# Fitting a nanobody to a ridge on a phage protein

The target is a phage protein from Bacillales, and the sequence shown may be one domain of it. The binder is a nanobody, a single antibody domain that reads its target mainly through three loops, CDR1 to CDR3.

Target sequence: MKTEFTYKLSPEAKWAHDVKGNAAPVYVKIALNVTEEYATTKYGIAHNILIPFVAEQTLTDESHIQPISLEEYIAETNNE

Starting nanobody: EVQLVESGGGLVQAGGSLRLSCAASGSVSGVLSTGWYRQAPGKQRVVVASILKGLPPRYSNSVKGRFTISRDNAKNTVYLQMNSLKPEDTAVYYCWLNLSPFERYWGQGTQVTVSS

Predicted starting complex, target first:
């Protein structure tokens, strides 16, 4: 099944800036195909295990990467 | 299985420009991330430019403003435009491609040498 892991890169990572030049957060979604058992039993573990991958691929220190719920991701990225 | 082939390296004077290409072939479907790292002799490899799906490109501080990564999805090719080259940019440049966090491919590398 397709399972989505979502993250917030804090403004301190200086990944993005708003139109006024102030540091802004950035949101990341990683989609994986996993078994239903994995998605129901290992989601939280996988959510944390992927932080180093996000850090490497975004050139961002892990301390600035927060796993967030899919609901928060949708709220922050939709209708914007 | 995916194979990556880098090209475009060479010898250039300081202040010059080069454009690296990284062509992907094989079962390329759904690229999660791609980028370039470099390794100078006796040094650890470092990422210089990266694209993670859904985000703008990211650059190391040492190349920001001088290098530009881009991707042509139709050709499955990633480019690194390197401007204002400095002798400290001398390294072997490797591209990588992730289909997932657990499936990464990289090429053989292309040498970039910047003379003063």
């Amino acid at each position: 099944m397709k399972t989505e892991f979502t993250y917030k890169l804090s403004p301190e990572a200086k990944w993005a800036h708003d139109v006024k030049g102030n540091a802004a957060p950035v949101y990341v979604k990683i989609a994986l195909n996993v078994t239903e058992e994995y998605a129901t039993t290992k989601y939280g573990i996988a959510h944390n295990i992927l932080i180093p991958f996000v850090a490497e691929q975004t050139l961002t220190d892990e301390s600035h990467i927060q796993p967030i719920s899919l609901e928060e991701y949708i709220a922050e990225t939709n209708n914007e | 299985e995916v194979q990556l082939v880098e090209s475009g390296g060479g010898l250039v004077q300081a202040g010059g420009s080069l454009r690296l290409s990284c062509a992907a072939s094989g079962s390329v479907s759904g690229v999660l991330s791609t980028g370039w790292y470099r390794q100078a002799p006796g040094k650890q490899r470092v990422v210089v430019a990266s694209i993670l799906k859904g985000l703008p490109p990211r650059y190391s501080n040492s190349v920001k403003g001088r290098f530009t990564i881009s991707r042509d999805n139709a050709k499955n090719t990633v480019y690194l435009q390197m401007n204002s080259l400095k002798p400290e940019d001398t390294a072997v440049y490797y591209c990588w491609l992730n289909l997932s966090p657990f499936e990464r491919y990289w090429g053989q590398g292309t040498q970039v040498t910047v003379s003063s």

Residues are numbered straight along each chain, not by an antibody scheme. Every effect below comes from comparing how a structure prediction model rated the modelled interfaces; the structures are computed too, and nothing was measured.

In the starting model, the nanobody sits where a strand of the target (Val26 to Leu32) runs beside a helix carrying Leu50, Phe53, Glu56 and Gln57. CDR1 offers Leu32 to target Ile30 and Phe53, and Ser33 to target Gln57. CDR2 reaches towards target Trp15 and Leu59. CDR3 lays Pro101 over a greasy patch of target Ile30, Leu32, Leu50 and Phe53, while its Arg104 forms a salt bridge with target Glu56. Each trial below changed the template, meaning the best design so far.

## CDR1 and the far side of CDR2

Trial 1 combined Ser33Leu, Arg58Gly and Tyr59His. Ser33 hydrogen-bonded to target Gln57. Arg58, in CDR2, used its side chain to hydrogen-bond to the backbone of target Ala13, Lys14, Thr58 and Leu59, and also lay against Trp15. Tyr59 only grazed target Leu59. Predicted affinity was much lower, and the template stayed as it was. The model found no dependable placement for the variant, so there are no new contacts to read. Glycine has no side chain with which to replace arginine's contacts, which may be part of the reason, but the three mutations cannot be separated.

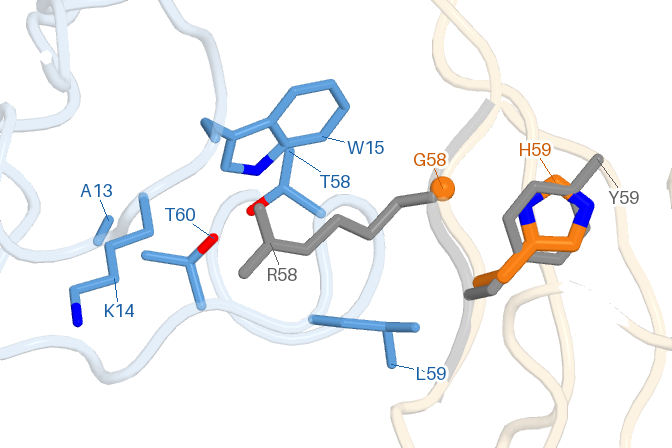
Arg58Gly and Tyr59His laid onto the earlier design's pose, with the old side chains in gray, the new ones in orange and target residues Ala13, Lys14, Trp15, Thr58, Leu59 and Thr60 in blue. These views use one predicted model apiece and draw its polar contacts as dashes; the description keeps to bonds found in a majority of the models.

## The middle of CDR2

Trial 2 made one mutation, Leu52Phe. Leu52 sits mid-CDR2 and touched only target Gln57. Computed binding went up, and Phe52 entered the template. The new ring reached target Val28, Ile30 and Thr58 as well as Gln57, and framework Tyr37 gained a hydrogen bond to target Glu56. A larger, aromatic side chain probably covers more of this mostly nonpolar surface.

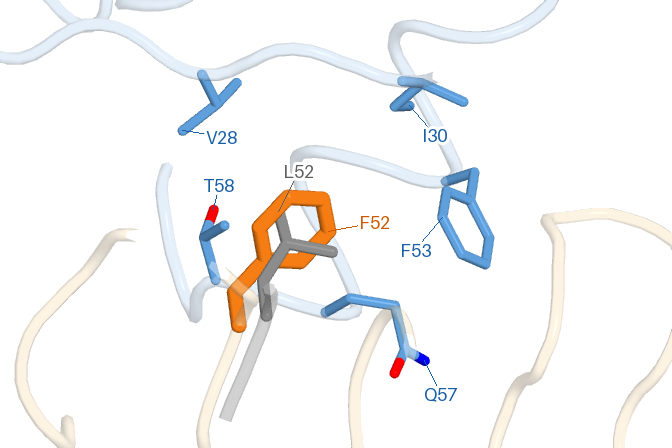
Leu52Phe beside target residues Val28, Ile30, Phe53, Gln57 and Thr58.

Trial 3 joined Ser50Leu, Tyr59Phe and Trp96Tyr. Ser50, in CDR2, hydrogen-bonded to the backbone of target Gln57. Tyr59 had its light touch on Leu59, and Trp96, in CDR3, both contacted and hydrogen-bonded to Gln57. The set was predicted to be beneficial, and all three mutations were carried forward. Leu50 gave up the hydrogen bond but now covered target Gln57 and Leu59, Tyr96 kept both of its predecessor's interactions, and Phe59 still only grazed Leu59. The added nonpolar contact from Leu50 is a plausible source of the gain, though no variant isolates it.

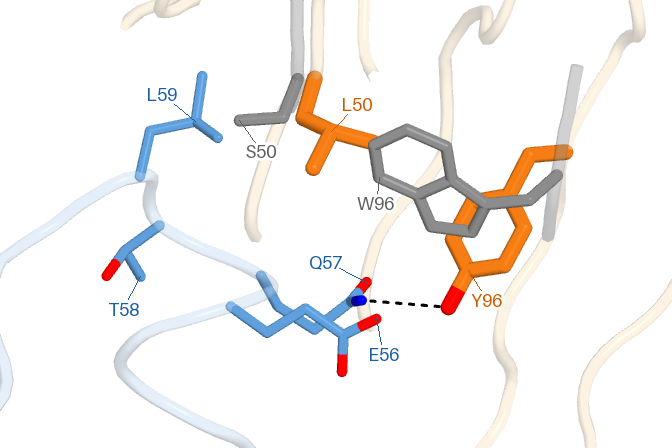
Ser50Leu and Trp96Tyr with target residues Glu56, Gln57, Thr58 and Leu59.

Trial 4 paired Phe52Tyr with Arg58Leu. Phe52 now lay against target Val28, Gln57 and Thr58. Arg58 held the backbone of Ala13, Lys14 and Leu59, hydrogen-bonded to Thr60 and covered Trp15. Computed binding fell sharply, so the template was kept. The variant had no reliable modelled pose. Leucine cannot make arginine's hydrogen bonds, a likely contributor, but the added hydroxyl at position 52 may matter too.

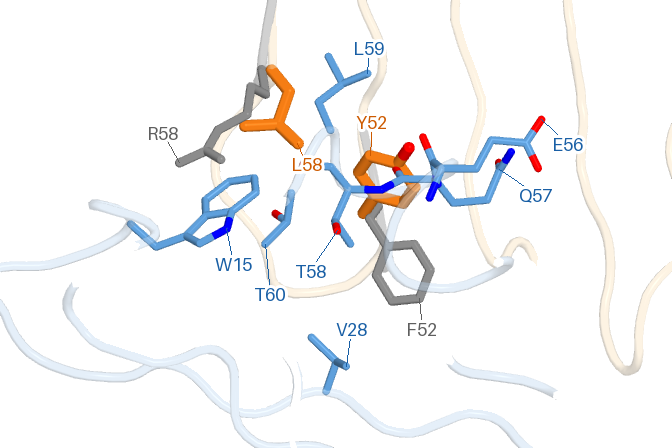
Phe52Tyr and Arg58Leu laid onto the earlier design's pose, with target residues Trp15, Val28, Glu56, Gln57, Thr58, Leu59 and Thr60.

Trial 5 brought together Pro56Ile, Arg58Tyr and Phe102Arg. Pro56 rested on target Trp15, Arg58 had the contacts just described, and Phe102, in CDR3, touched target Leu32. The combination was predicted to be strongly deleterious and was dropped. Again the model could not place it with confidence. Two changes swap character outright: arginine's charge is lost at 58, and a charge appears beside nonpolar Leu32. Which one weighed more is unknown.

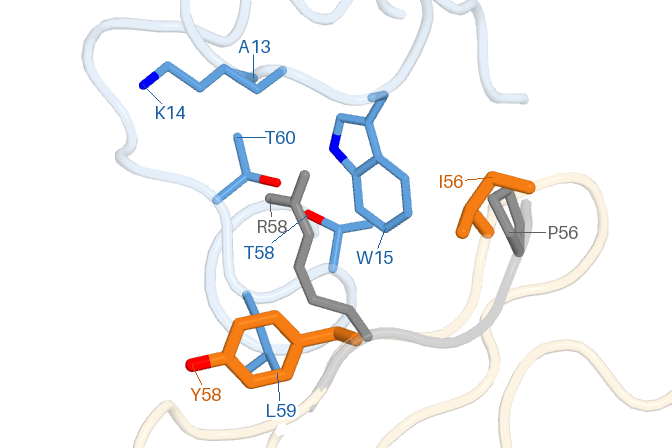
Pro56Ile and Arg58Tyr laid onto the earlier design's pose, with target residues Ala13, Lys14, Trp15, Thr58, Leu59 and Thr60.

Trial 6 tested position 52 by itself with Phe52Leu, starting from the ring's contacts with target Val28, Gln57 and Thr58. Predicted affinity was far lower, and Phe52 remained in the template. Leu52 kept only Gln57. Arg58 exchanged its bond to the Leu59 backbone for one to Thr58, and Arg104 lost its contact with Phe53. The smaller side chain seems unable to fill the space that the ring had occupied.

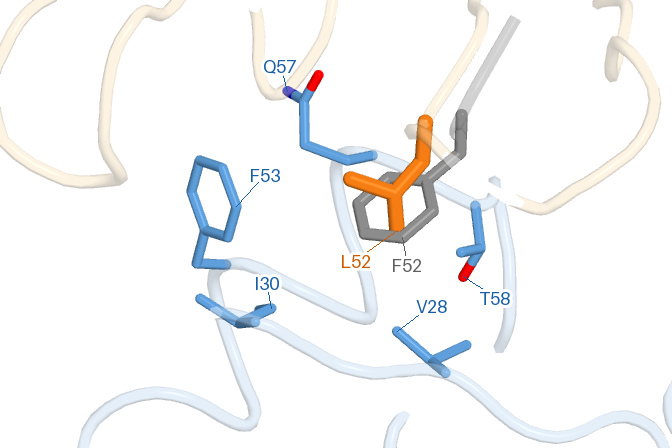
Phe52Leu beside target residues Val28, Ile30, Phe53, Gln57 and Thr58.

## The tip of CDR3

Trial 7 was Ser100Glu. Ser100, near the tip of CDR3, lightly brushed target Leu32 and Phe53. The change was predicted to be neutral, and the template did not move. Glu100 formed a hydrogen bond to target Asn33, and Tyr37 gained one to Gln57. Perhaps the new bond only offset the cost of placing a charge near nonpolar side chains.

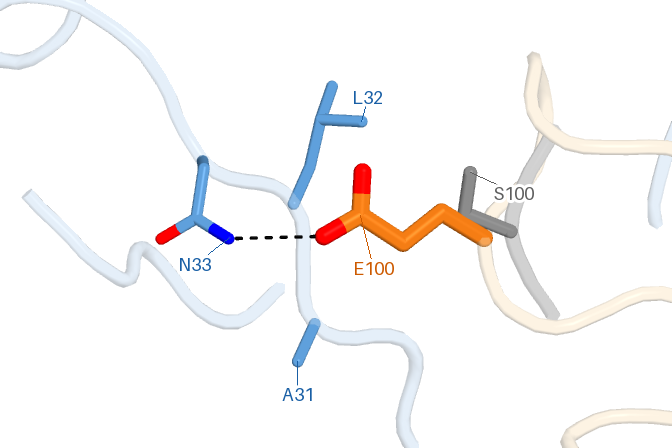
Ser100Glu with target residues Ala31, Leu32 and Asn33.

Trial 8 moved one residue along, to Pro101Tyr. Pro101 covered target Ile30, Leu32, Leu50 and Phe53. Computed binding was essentially unchanged, so proline stayed. Tyr101 held on to Leu32, Leu50 and Phe53 but left Ile30, and Leu55 in CDR2 lost its contacts with Val28 and Thr58. Tyrosine's largely nonpolar ring appears to suit the patch about as well as proline does.

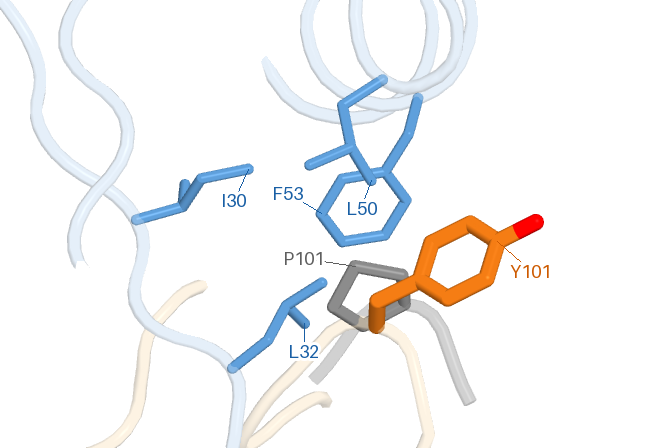
Pro101Tyr over target residues Ile30, Leu32, Leu50 and Phe53.

Trial 9 returned to position 100 with Ser100Thr, where serine still had only its faint contact with target Leu32 and Phe53. Predicted affinity was higher, and Thr100 joined the template. It now sat firmly against target Leu32, while Tyr37 gained a hydrogen bond to Gln57. Threonine keeps serine's hydroxyl and adds a methyl group, which likely gives Leu32 a little more nonpolar surface to meet.

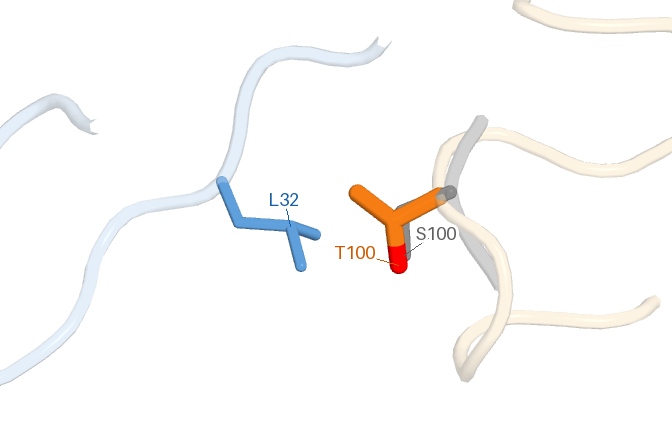
Ser100Thr beside target residue Leu32.

## Leu55, Pro56 and their neighbours

Trial 10 changed two adjacent CDR2 residues, Leu55Met and Pro56Ile. Leu55 nestled among target Trp15, Val26, Val28 and Thr58, next to Pro56 on Trp15. The pair was predicted to be strongly deleterious, and the template was unchanged. Met55 lost Val26 and Ile56 still met Trp15, but neighbouring Arg58 lost its hydrogen bonds to Ala13, Lys14 and Thr60. Both new side chains are nonpolar, so polarity is not the issue; the altered shapes may have disturbed the arginine.

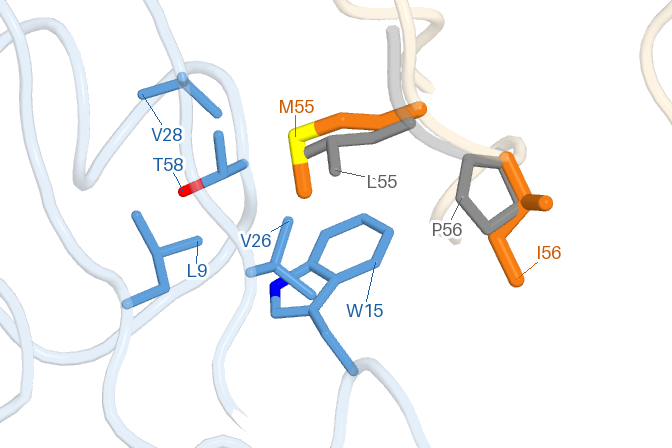
Leu55Met and Pro56Ile with target residues Leu9, Trp15, Val26, Val28 and Thr58.

Trial 11 put back three starting residues at once: Leu50Ser, Phe52Leu and Thr100Ser. In the template, Leu50 covered target Gln57 and Leu59, Phe52 covered Val28, Gln57 and Thr58, and Thr100 met Leu32. Computed binding dropped steeply, and none of the three was kept. Ser50 recovered its hydrogen bond to the Gln57 backbone, but Leu52 touched only Gln57 and Ser100 merely brushed Leu32. Less nonpolar contact fits the loss, with Phe52Leu already costly alone in trial 6.

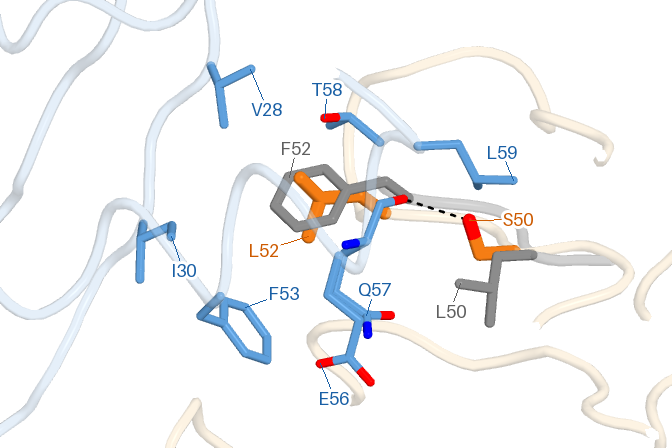
Leu50Ser and Phe52Leu with target residues Val28, Ile30, Phe53, Glu56, Gln57, Thr58 and Leu59.

## CDR3 and its border with CDR2

Trial 12 made two CDR3 mutations, Tyr96Arg and Phe102Tyr. Tyr96 lay against target Gln57, and Phe102 touched target Leu32. The pair was predicted to be beneficial, and both entered the template. Arg96 made no lasting contact with the target, whereas Tyr102 met Leu50 as well as Leu32, and Arg104 regained Phe53. The wider contact at 102 may account for the gain, but the trial does not separate the two.

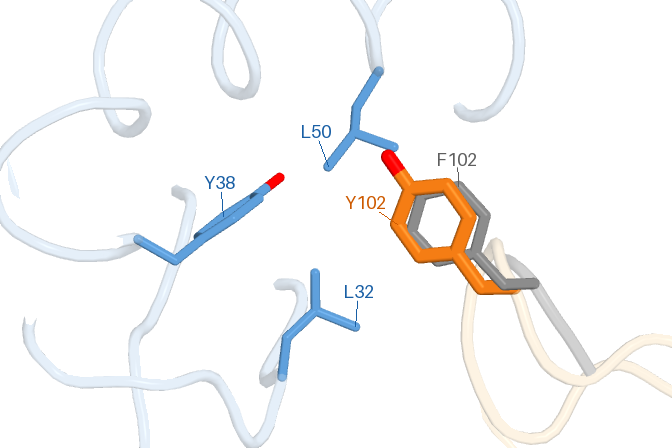
Phe102Tyr with target residues Leu32, Tyr38 and Leu50.

Trial 13 combined Leu50Ser with Leu55Ile. Leu50 covered target Gln57 and Leu59; Leu55 sat on Trp15, Val26 and Val28. Predicted affinity was clearly lower, and both leucines stayed. Ser50 again bonded to the Gln57 backbone, and Ile55 kept every old contact and added Thr58. The losses lay elsewhere: Arg58 gave up its bonds to Lys14 and Thr60, and Arg104 its salt bridge with Glu56. Losing that charge pairing could explain much of the drop.

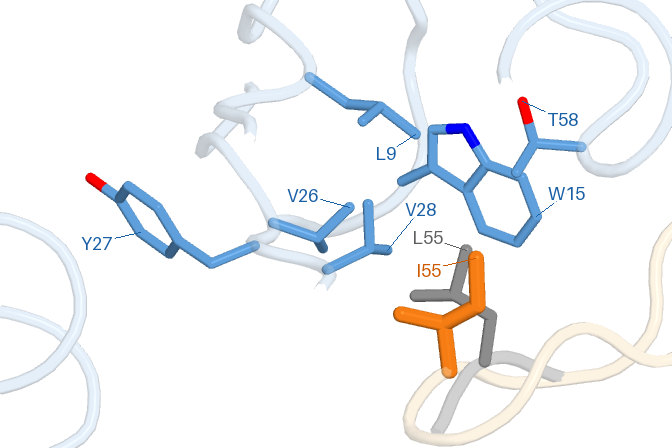
Leu55Ile with target residues Leu9, Trp15, Val26, Tyr27, Val28 and Thr58.

Trial 14 introduced Leu55Tyr, Pro56Phe and Tyr102Arg. Leu55 and Pro56 bordered target Trp15, with Leu55 also on Val26 and Val28, and Tyr102 contacted Leu32 and Leu50. The prediction was strongly deleterious, and the template held. No trustworthy pose emerged. Two bulkier rings in CDR2 and a charge facing two leucines are all possible causes.

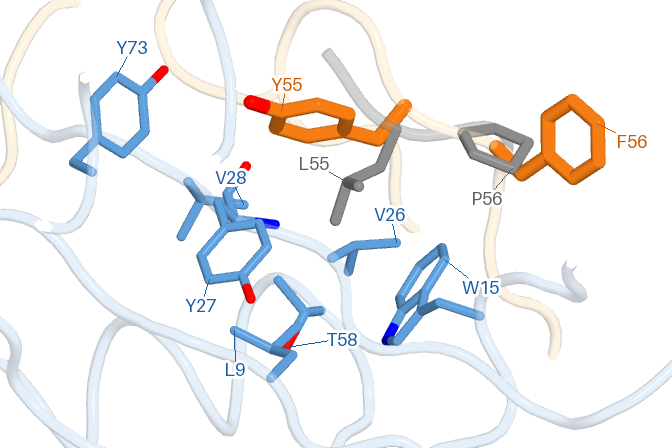
Leu55Tyr and Pro56Phe laid onto the earlier design's pose, with target residues Leu9, Trp15, Val26, Tyr27, Val28, Thr58 and Tyr73.

## Single contacts in CDR3 and CDR2

Trial 15 was Pro101Lys, at the residue covering target Ile30, Leu32, Leu50 and Phe53. Computed binding went down by a large margin, and Pro101 remained. The model lost its confident placement. Position 101 had accepted tyrosine without a penalty, so lysine's positive charge, set against a nonpolar patch, is the likelier problem.

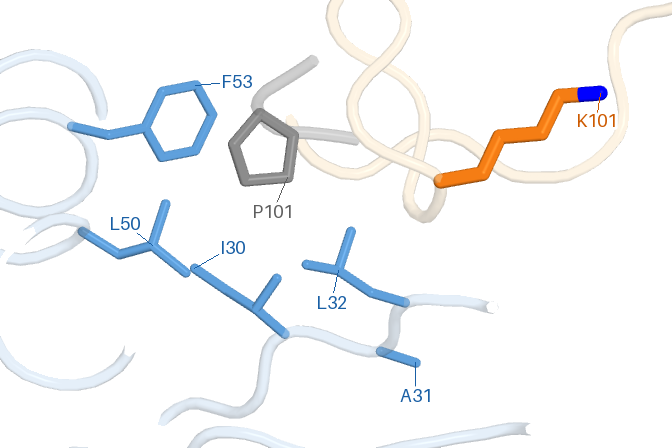
Pro101Lys laid onto the earlier design's pose, with target residues Ile30, Ala31, Leu32, Leu50 and Phe53.

Trial 16 tried Arg58Leu without any companion. Arg58 still bonded to the backbone of target Ala13, Lys14 and Leu59, and to Thr60, while covering Trp15 and Leu59. Predicted affinity was far lower, so arginine was retained. With no reliable pose, new contacts are unknown, but leucine can offer only nonpolar contact where arginine also made several hydrogen bonds.

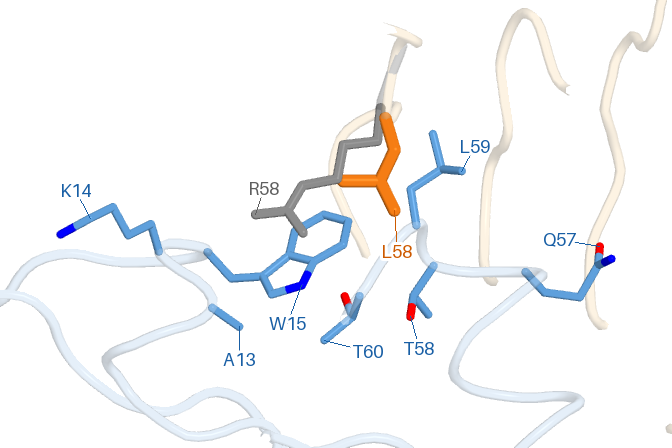
Arg58Leu laid onto the earlier design's pose, with target residues Ala13, Lys14, Trp15, Gln57, Thr58, Leu59 and Thr60.

## Across all three loops

Trial 17 grouped Leu50Tyr, Phe52Val and Thr100Leu. Leu50 covered target Gln57 and Leu59, Phe52 covered Val28, Gln57 and Thr58, and Thr100 met Leu32. The set was predicted to be highly deleterious and was not adopted. No firm pose remained. Valine is much smaller than phenylalanine, in keeping with the earlier loss at 52, but the other two changes may share the blame.

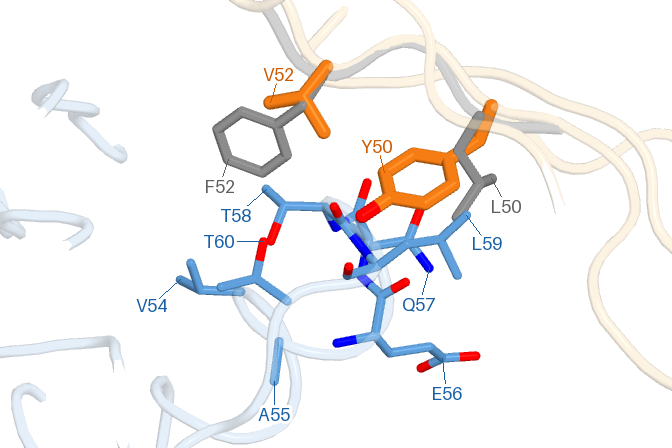
Leu50Tyr and Phe52Val laid onto the earlier design's pose, with target residues Val54, Ala55, Glu56, Gln57, Thr58, Leu59 and Thr60.

Trial 18 changed Leu32Trp and Ser33Phe in CDR1, plus Leu55Val in CDR2. Leu32 touched target Ile30 and Phe53, Ser33 hydrogen-bonded to Gln57, and Leu55 sat on Trp15, Val26 and Val28. Computed binding fell heavily, leaving the template intact. The model gave no dependable arrangement. Phenylalanine cannot replace serine's hydrogen bond, and both CDR1 changes add considerable bulk.

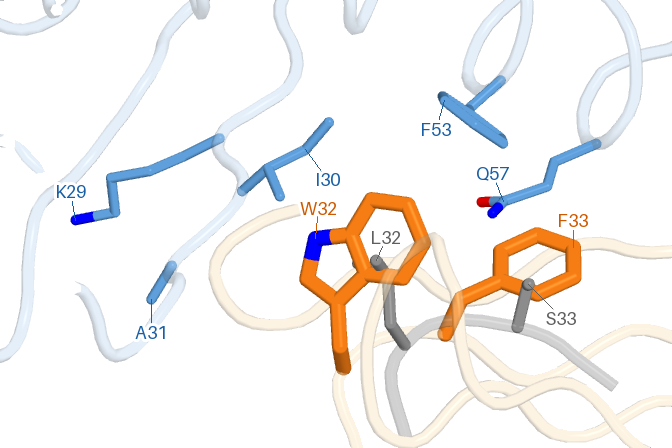
Leu32Trp and Ser33Phe with target residues Lys29, Ile30, Ala31, Phe53 and Gln57.

Trial 19 combined Phe52Leu, Phe59Tyr and Tyr102Phe. Phe52 covered target Val28, Gln57 and Thr58, Phe59 grazed Leu59, and Tyr102 met Leu32 and Leu50. Predicted affinity was again far lower, and the template stood. All three new residues kept their predecessors' contacts. Tyr37 lost its bond to Gln57, Leu55 its contact with Val28, and Arg58 its bond to Lys14. These modest shifts do not fully explain so large a drop.

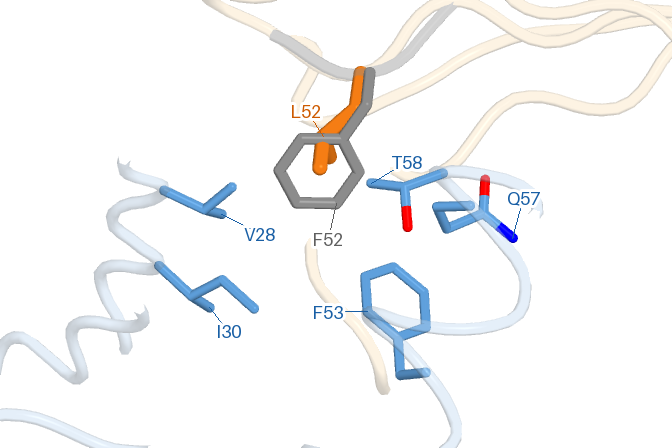
Phe52Leu beside target residues Val28, Ile30, Phe53, Gln57 and Thr58.

## The best design and what the target wants

The best design overall is the template set in trial 12. It differs from the start by Ser50Leu, Leu52Phe, Tyr59Phe, Trp96Arg, Ser100Thr and Phe102Tyr, and its predicted affinity is far higher.

Best design: EVQLVESGGGLVQAGGSLRLSCAASGSVSGVLSTGWYRQAPGKQRVVVALIFKGLPPRFSNSVKGRFTISRDNAKNTVYLQMNSLKPEDTAVYYCRLNLTPYERYWGQGTQVTVSS

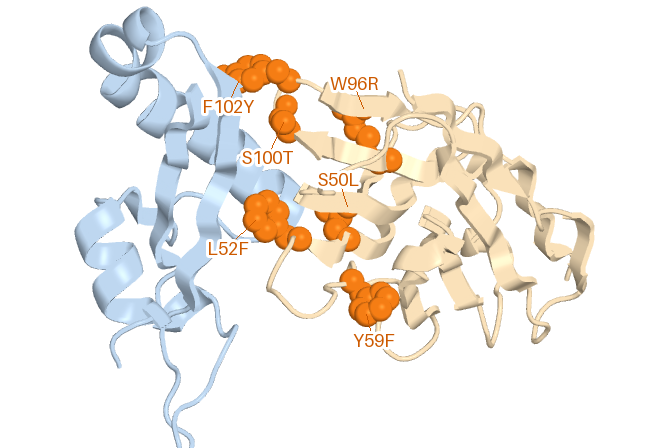
The whole final complex, with the target in pale blue, the binder in pale orange and the side chains that differ from the start as orange spheres.

The predictions favor a binder that is nonpolar over the strand and helix and polar at the edges. The clearest evidence comes from mutations tried alone. Position 52 wants phenylalanine to cover target Val28, Gln57 and Thr58; leucine was much poorer. Position 58 wants arginine, whose hydrogen bonds to the loops around target Trp15 and Leu59 leucine could not replace. Position 101 should stay uncharged against Ile30, Leu32, Leu50 and Phe53: proline and tyrosine were equivalent, lysine costly. At position 100, threonine improved on serine, while glutamate made no difference.

Other lessons are less certain because the mutations came in groups. Leucine at 50 and tyrosine at 102 appeared in favored combinations, and arginine at 102 only in poor ones. Leu55 and Pro56, next to Trp15, are best left alone, since every set that altered them did worse. The same caution applies to Leu32 and Ser33 in CDR1. Position 96 seems tolerant, as tryptophan, tyrosine and arginine all appeared in templates. Arg104 was never mutated, but its salt bridge with target Glu56 looks worth preserving. Above all, the predictions advise against placing charge on the greasy patch, shrinking Phe52 or giving up Arg58.